A phenylalanine in a helix near the N-terminus marks this site on the target, a putative NAD(P)H nitroreductase from Polynucleobacter. The binder is a 121-residue nanobody, numbered sequentially rather than by an antibody scheme. Every structure and binding verdict here is computed, not measured.

Target sequence: MDQFAEQLIHGRTHISPKRLGSPEPSTSQKETILLAANAAPDHGRMVPWRFIEIQESSRSALGEVFRQCLLDRDQAATSIQQQEALDKASRGPLLLLAVANYKDSNEDISKQEKLISLGCAIQNILLTAYAFGFGSGLSSGRALQSDRVRSLFKLTNDEEPICFITIGTVLKNKPGRIRPSLSEYHSIF

Starting nanobody: ELQLVESGGGLVQAGGSLTVSCAASGSYDELTRMGWSRQAPGKERELVAEITPQGQAKYADTVKGRFTISRDNAKNTLYLQMNSLKPEDTAMYYCAALALSISTGAITLYWGQGTQVTVSG

## Mutant 1: G35T

With G35T, would the binder be expected to hold the target more firmly? No, less firmly. The change adds a branched side chain to CDR1, but neither version can be placed reliably on the target, so contacts cannot explain the result. The start remains the running best.

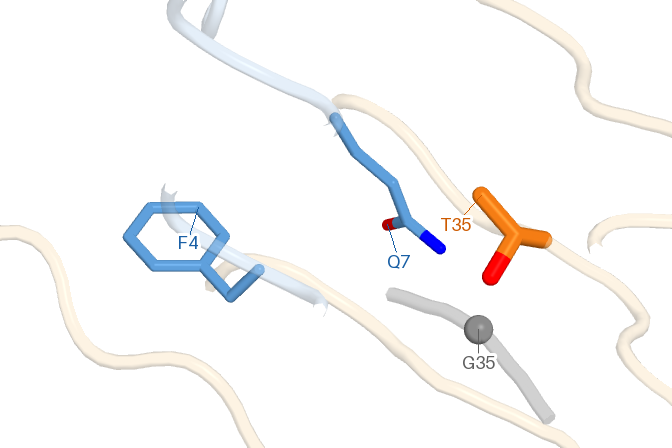
G35T near target F4 and Q7, with the old side chain gray, the new one orange and target residues blue. The close-ups each come from a single predicted structure, whose polar contacts are dashed; the text goes by what most predictions agree on, which may be fewer bonds.

## Mutant 2: L100I

Is L100I likely to strengthen binding? Yes, the prediction improves. The previously unsettled binder now takes a definite position, with CDR3's I100 against target T32, T128 and F132. Isoleucine branches closer to the backbone than leucine, which may fit this patch of methyl groups and an aromatic ring better. L100I is kept.

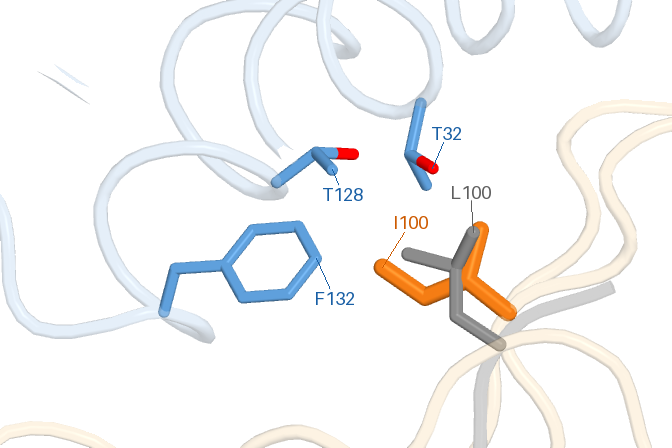
L100I with target T32, T128 and F132.

## Mutant 3: R33H+T104S

Is R33H+T104S predicted to bind more strongly than the running best, or more weakly? Far more weakly. CDR1's R33 lay against target F4, Y130 and A131, hydrogen-bonding to the backbone of the latter two, while CDR3's T104 only grazed target N38 and A39. The mutant has no dependable placement. Losing arginine's reach is a plausible cause, but the changes are not separated.

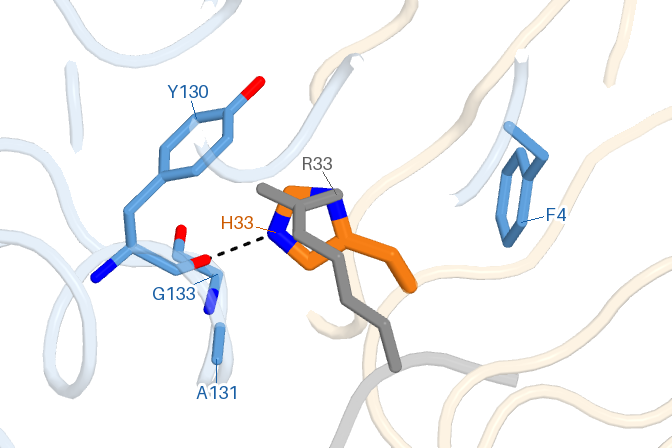
R33H with target F4, Y130, A131 and G133.

## Mutant 4: P53Y

Does P53Y at least match the running best? No, its predicted binding falls far short. CDR2's P53 rested on target F132; with tyrosine, the binder's position becomes uncertain. Proline's compact ring may both fit this spot and hold the loop in shape.

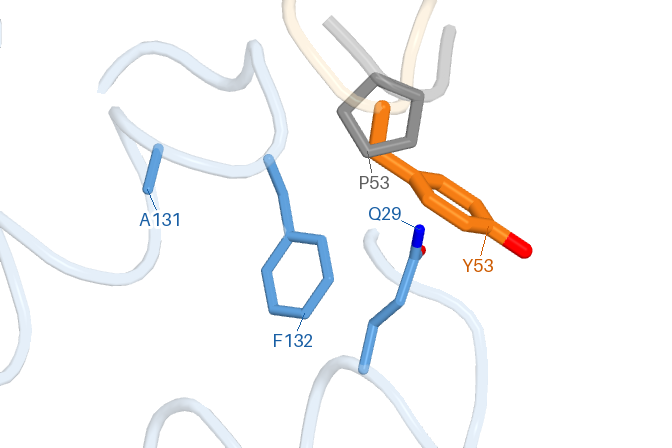
P53Y with target Q29, A131 and F132.

## Mutant 5: K58Q+G105F

Does K58Q+G105F make the modelled binder stickier? No, about equally sticky. In CDR2, residue 58 trades a hydrogen bond with target Y130 for one with Q7. In CDR3, F105 leans on target L35 and N38, where glycine only skimmed the surface. The added contact brings no net gain, and neither change is kept.

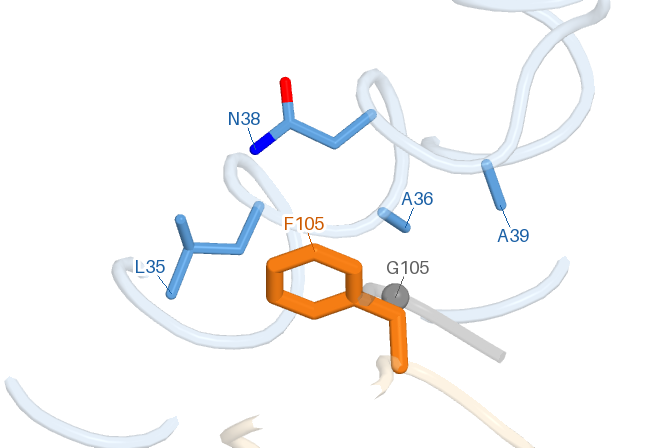
G105F with target L35, A36, N38 and A39.

## Mutant 6: E30Y

Would E30Y count as affinity-maturing? No, predicted affinity stays flat. CDR1's E30 lay against target T32 and F132. Tyrosine keeps F132, reaches S28 and Q29, and hydrogen-bonds to S28. Other contacts form too, but binder I100 loses target T32, so gains and losses may cancel. E30 stays.

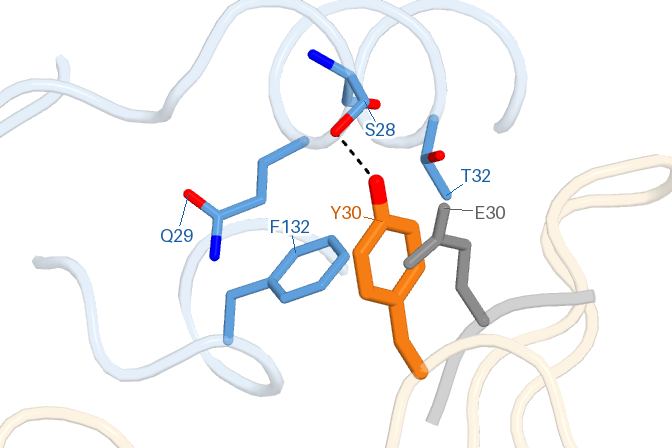
E30Y with target S28, Q29, T32 and F132.

## Mutant 7: P53S

Would P53S give a firmer hold? No, the predicted hold is looser. Proline's contact with target F132 gives way to an unresolved arrangement. Since small serine and bulky tyrosine both lose ground, proline's shape or rigidity probably matters more than size alone.

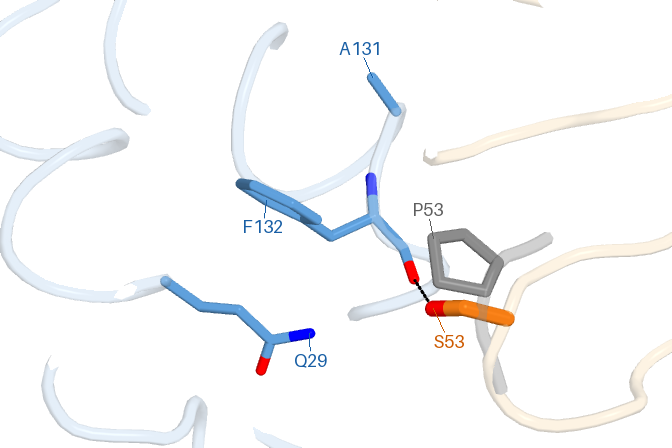
P53S with target Q29, A131 and F132.

## Mutant 8: R33Y

Is R33Y likely to strengthen binding? No, it is predicted to weaken it. Tyrosine keeps the hydrogen bond to target Y130's backbone but loses F4 and the backbone pairing with A131. The binder shifts, gaining hydrogen bonds elsewhere while its P53, I100 and I107 leave target F132, T32 and L8, respectively. A rigid ring may fit here only at its neighbours' expense.

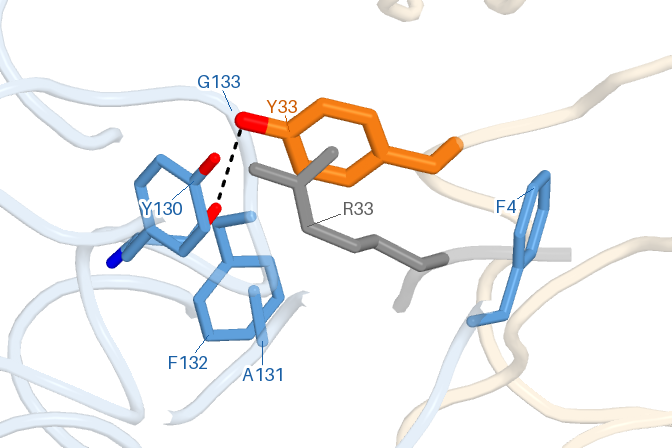
R33Y with target F4, Y130, A131, F132 and G133.

## Mutant 9: R33I+Q56Y

Which describes R33I+Q56Y, stronger or weaker than the running best? Much weaker, by prediction, with no trustworthy binding geometry. Isoleucine cannot replace arginine's side-chain hydrogen bonding, and tyrosine adds bulk where CDR2's Q56 just brushed target G133. Either could be responsible.

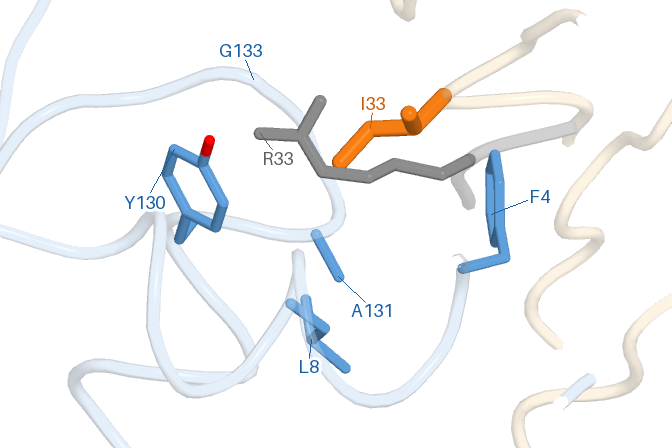
R33I with target F4, L8, Y130, A131 and G133.

## Mutant 10: T52N

Does T52N clear the bar set by the running best? Yes, it is predicted to surpass it. Both residues sit against target G133 from CDR2, and framework L47 gains contact with target Q3. Asparagine's amide may suit the exposed backbone around a glycine, though these similar contacts do not settle the reason. T52N is kept.

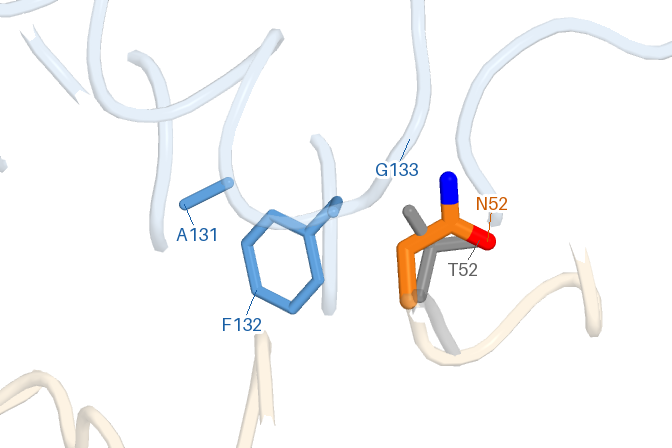
T52N with target A131, F132 and G133.

## Mutant 11: L98V+G105I

Does L98V+G105I make the binder stickier? No, far less sticky in the model. CDR3's L98 spanned target F4 and L8, whereas shorter valine reaches only F4. I105 presses on target A39, which glycine merely grazed, and binder I100 loses target T128. New contacts with target D2 and A5 apparently cannot compensate, though neither change can be blamed alone.

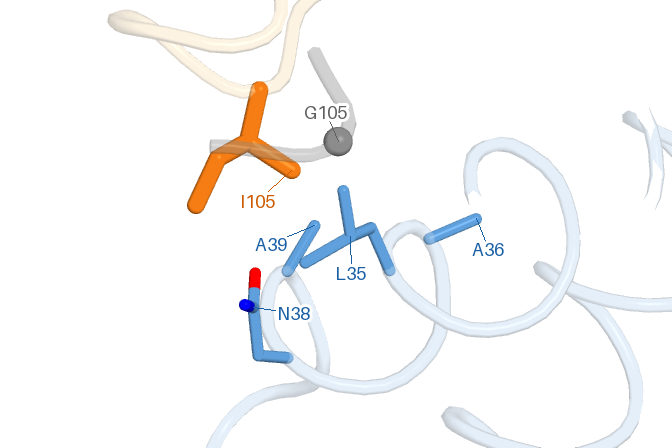
G105I with target L35, A36, N38 and A39.

## Mutant 12: G35Q+E50Y

Would G35Q+E50Y mature affinity? No, it sharply erodes predicted affinity. Binder G35 lay at the edge of target F4, and CDR2's E50 rested against it. Enlarging both leaves no convincing complex, perhaps because the space for that ring becomes crowded.

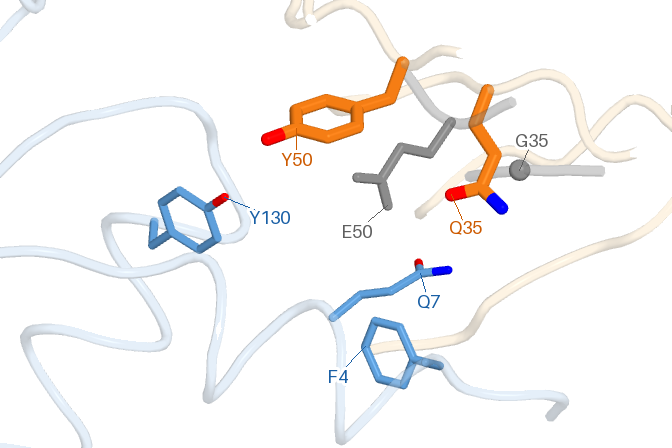
G35Q+E50Y with target F4, Q7 and Y130.

## Mutant 13: Q56R

With Q56R, would the binder grip more firmly? No, the computed grip is far weaker. Glutamine made only glancing contact with target G133, yet arginine leaves the binder without a clear position. Length or charge may matter, but so light a contact does not explain the loss.

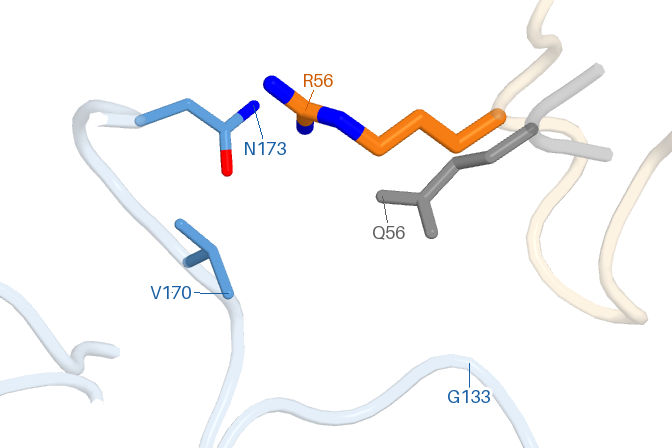
Q56R with target G133, V170 and N173.

## Mutant 14: T32G+I102T

Is T32G+I102T likely to strengthen binding? Yes, the predicted gain is large. Both residues shrink: CDR1's residue 32 eases off target A131 and F132, and CDR3's residue 102 eases off target T32. Binder R33 leaves target F4 for Y130 and G133, hydrogen-bonding to Y130's backbone. Less bulk may let the loops seat better, though the credit belongs to the pair. Both changes are kept.

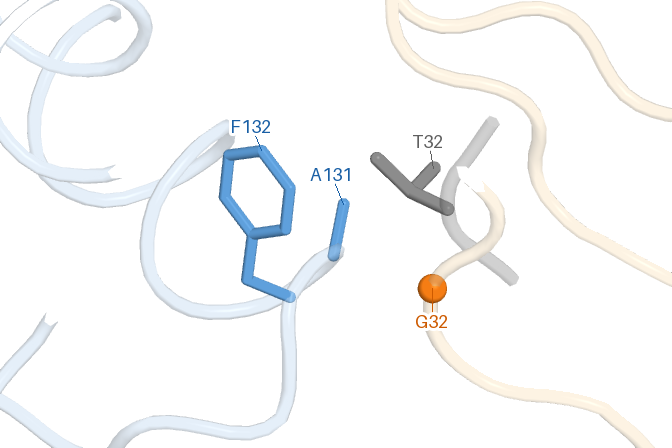
T32G with target A131 and F132.

## Mutant 15: T102M

Is T102M stronger or weaker than the running best? Neither; it is predicted to bind equivalently. Threonine hardly reached target T32 and L35, while methionine covers S28, Q29, T32 and F132 and bonds to T32 through its backbone. Binder Q54, however, loses its hydrogen bond to target F132's backbone, possibly offsetting the gain. T102 stays.

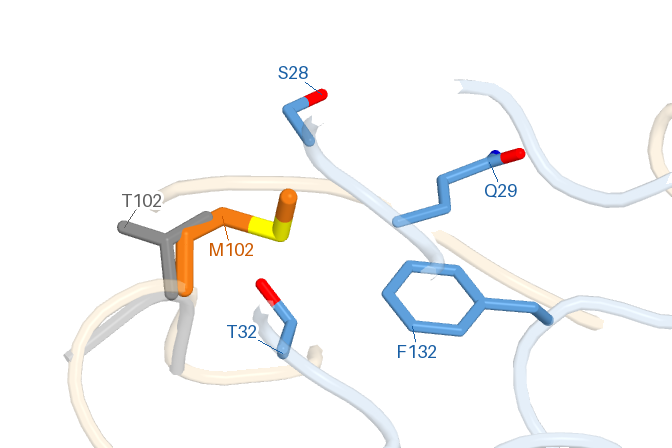
T102M with target S28, Q29, T32 and F132.

## Mutant 16: E50Y

Is E50Y alone at least as good as the running best? No, it falls far short in the prediction. Tyrosine meets target F4 as glutamate did, but binder I107 loses target L127, while E30 gains a hydrogen bond to target S28. The larger ring may disturb the fit, and it is costly even without G35Q.

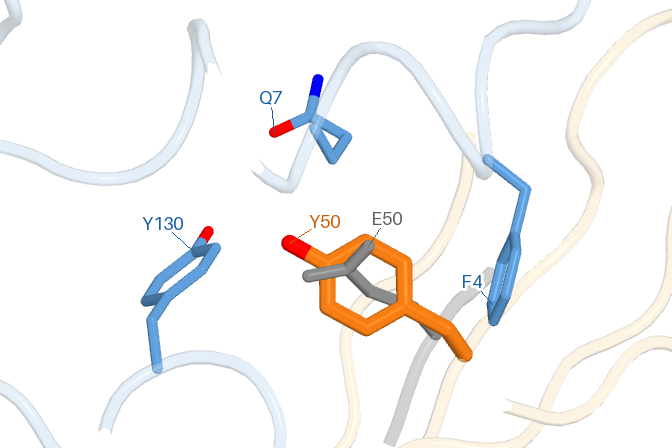
E50Y with target F4, Q7 and Y130.

## Mutant 17: Q54M+G105F

Does Q54M+G105F make the binder stickier? No, it is expected to be far less sticky. CDR2's residue 54 exchanges a hydrogen bond to target F132's backbone for contact with P23, G133 and F134. F105 reaches target L35 but lacks glycine's backbone bond to T128, and binder I107 loses target L127. Nonpolar contact seems a poor substitute for these bonds, though each change's share is unknown.

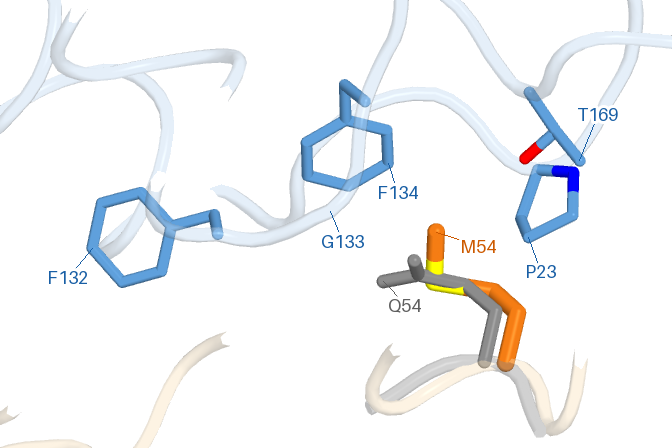
Q54M with target P23, F132, G133, F134 and T169.

## Mutant 18: R33E+G105Y

Would R33E+G105Y be affinity-maturing? No, it erodes computed affinity. The binder docks differently: E33 meets target S79 instead of the Y130–G133 stretch, and Y105 finds no lasting partner where glycine bonded to target T128. Reversed charge, added bulk or both may disfavor the earlier arrangement.

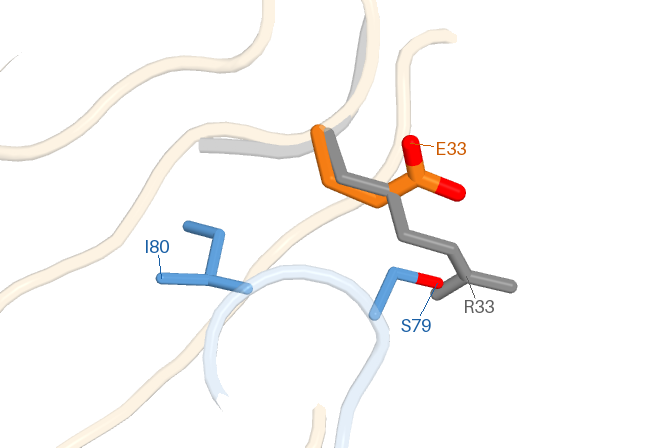
R33E with target S79 and I80, the old binder laid onto the new pose.

## What the predictions favor

The best design carries T32G+T52N+L100I+I102T and is predicted to bind far better than the start, with a confidently modelled interface.

Final nanobody: ELQLVESGGGLVQAGGSLTVSCAASGSYDELGRMGWSRQAPGKERELVAEINPQGQAKYADTVKGRFTISRDNAKNTLYLQMNSLKPEDTAMYYCAALAISTSTGAITLYWGQGTQVTVSG

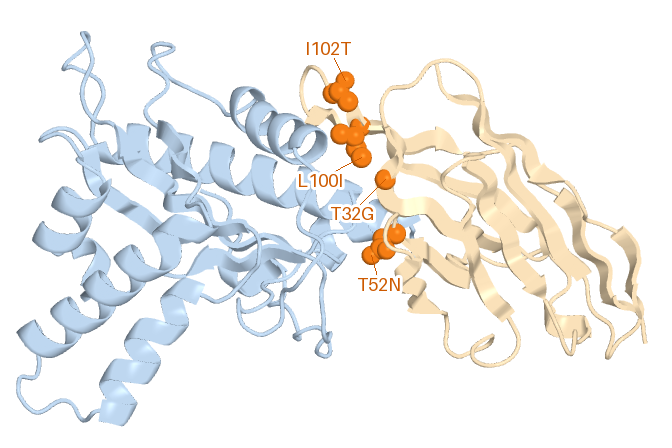
The final complex, with the target pale blue, the binder pale orange and side chains that differ from the start as orange spheres.

The predictions favor aliphatic side chains against the target's helices. Binder L47, A96, L98 and L109, joined by E50, surround target F4. Binder I107 covers target L8, L127, T128 and A131, while I100, P53 and E30 meet target F132.

They also favor polar side chains that reach the target's backbone: binder R33 to Y130, N52 to G133, Q54 to F132 and Q56 to V170. Binder G105 adds a backbone bond to target T128, and small residues at binder positions 32 and 102 are favored together.

The predictions argue against replacing R33 or P53, adding bulk at 35 or 50, or putting arginine at 56. Larger side chains at 30 and 102 touch more of the target without improving predicted binding.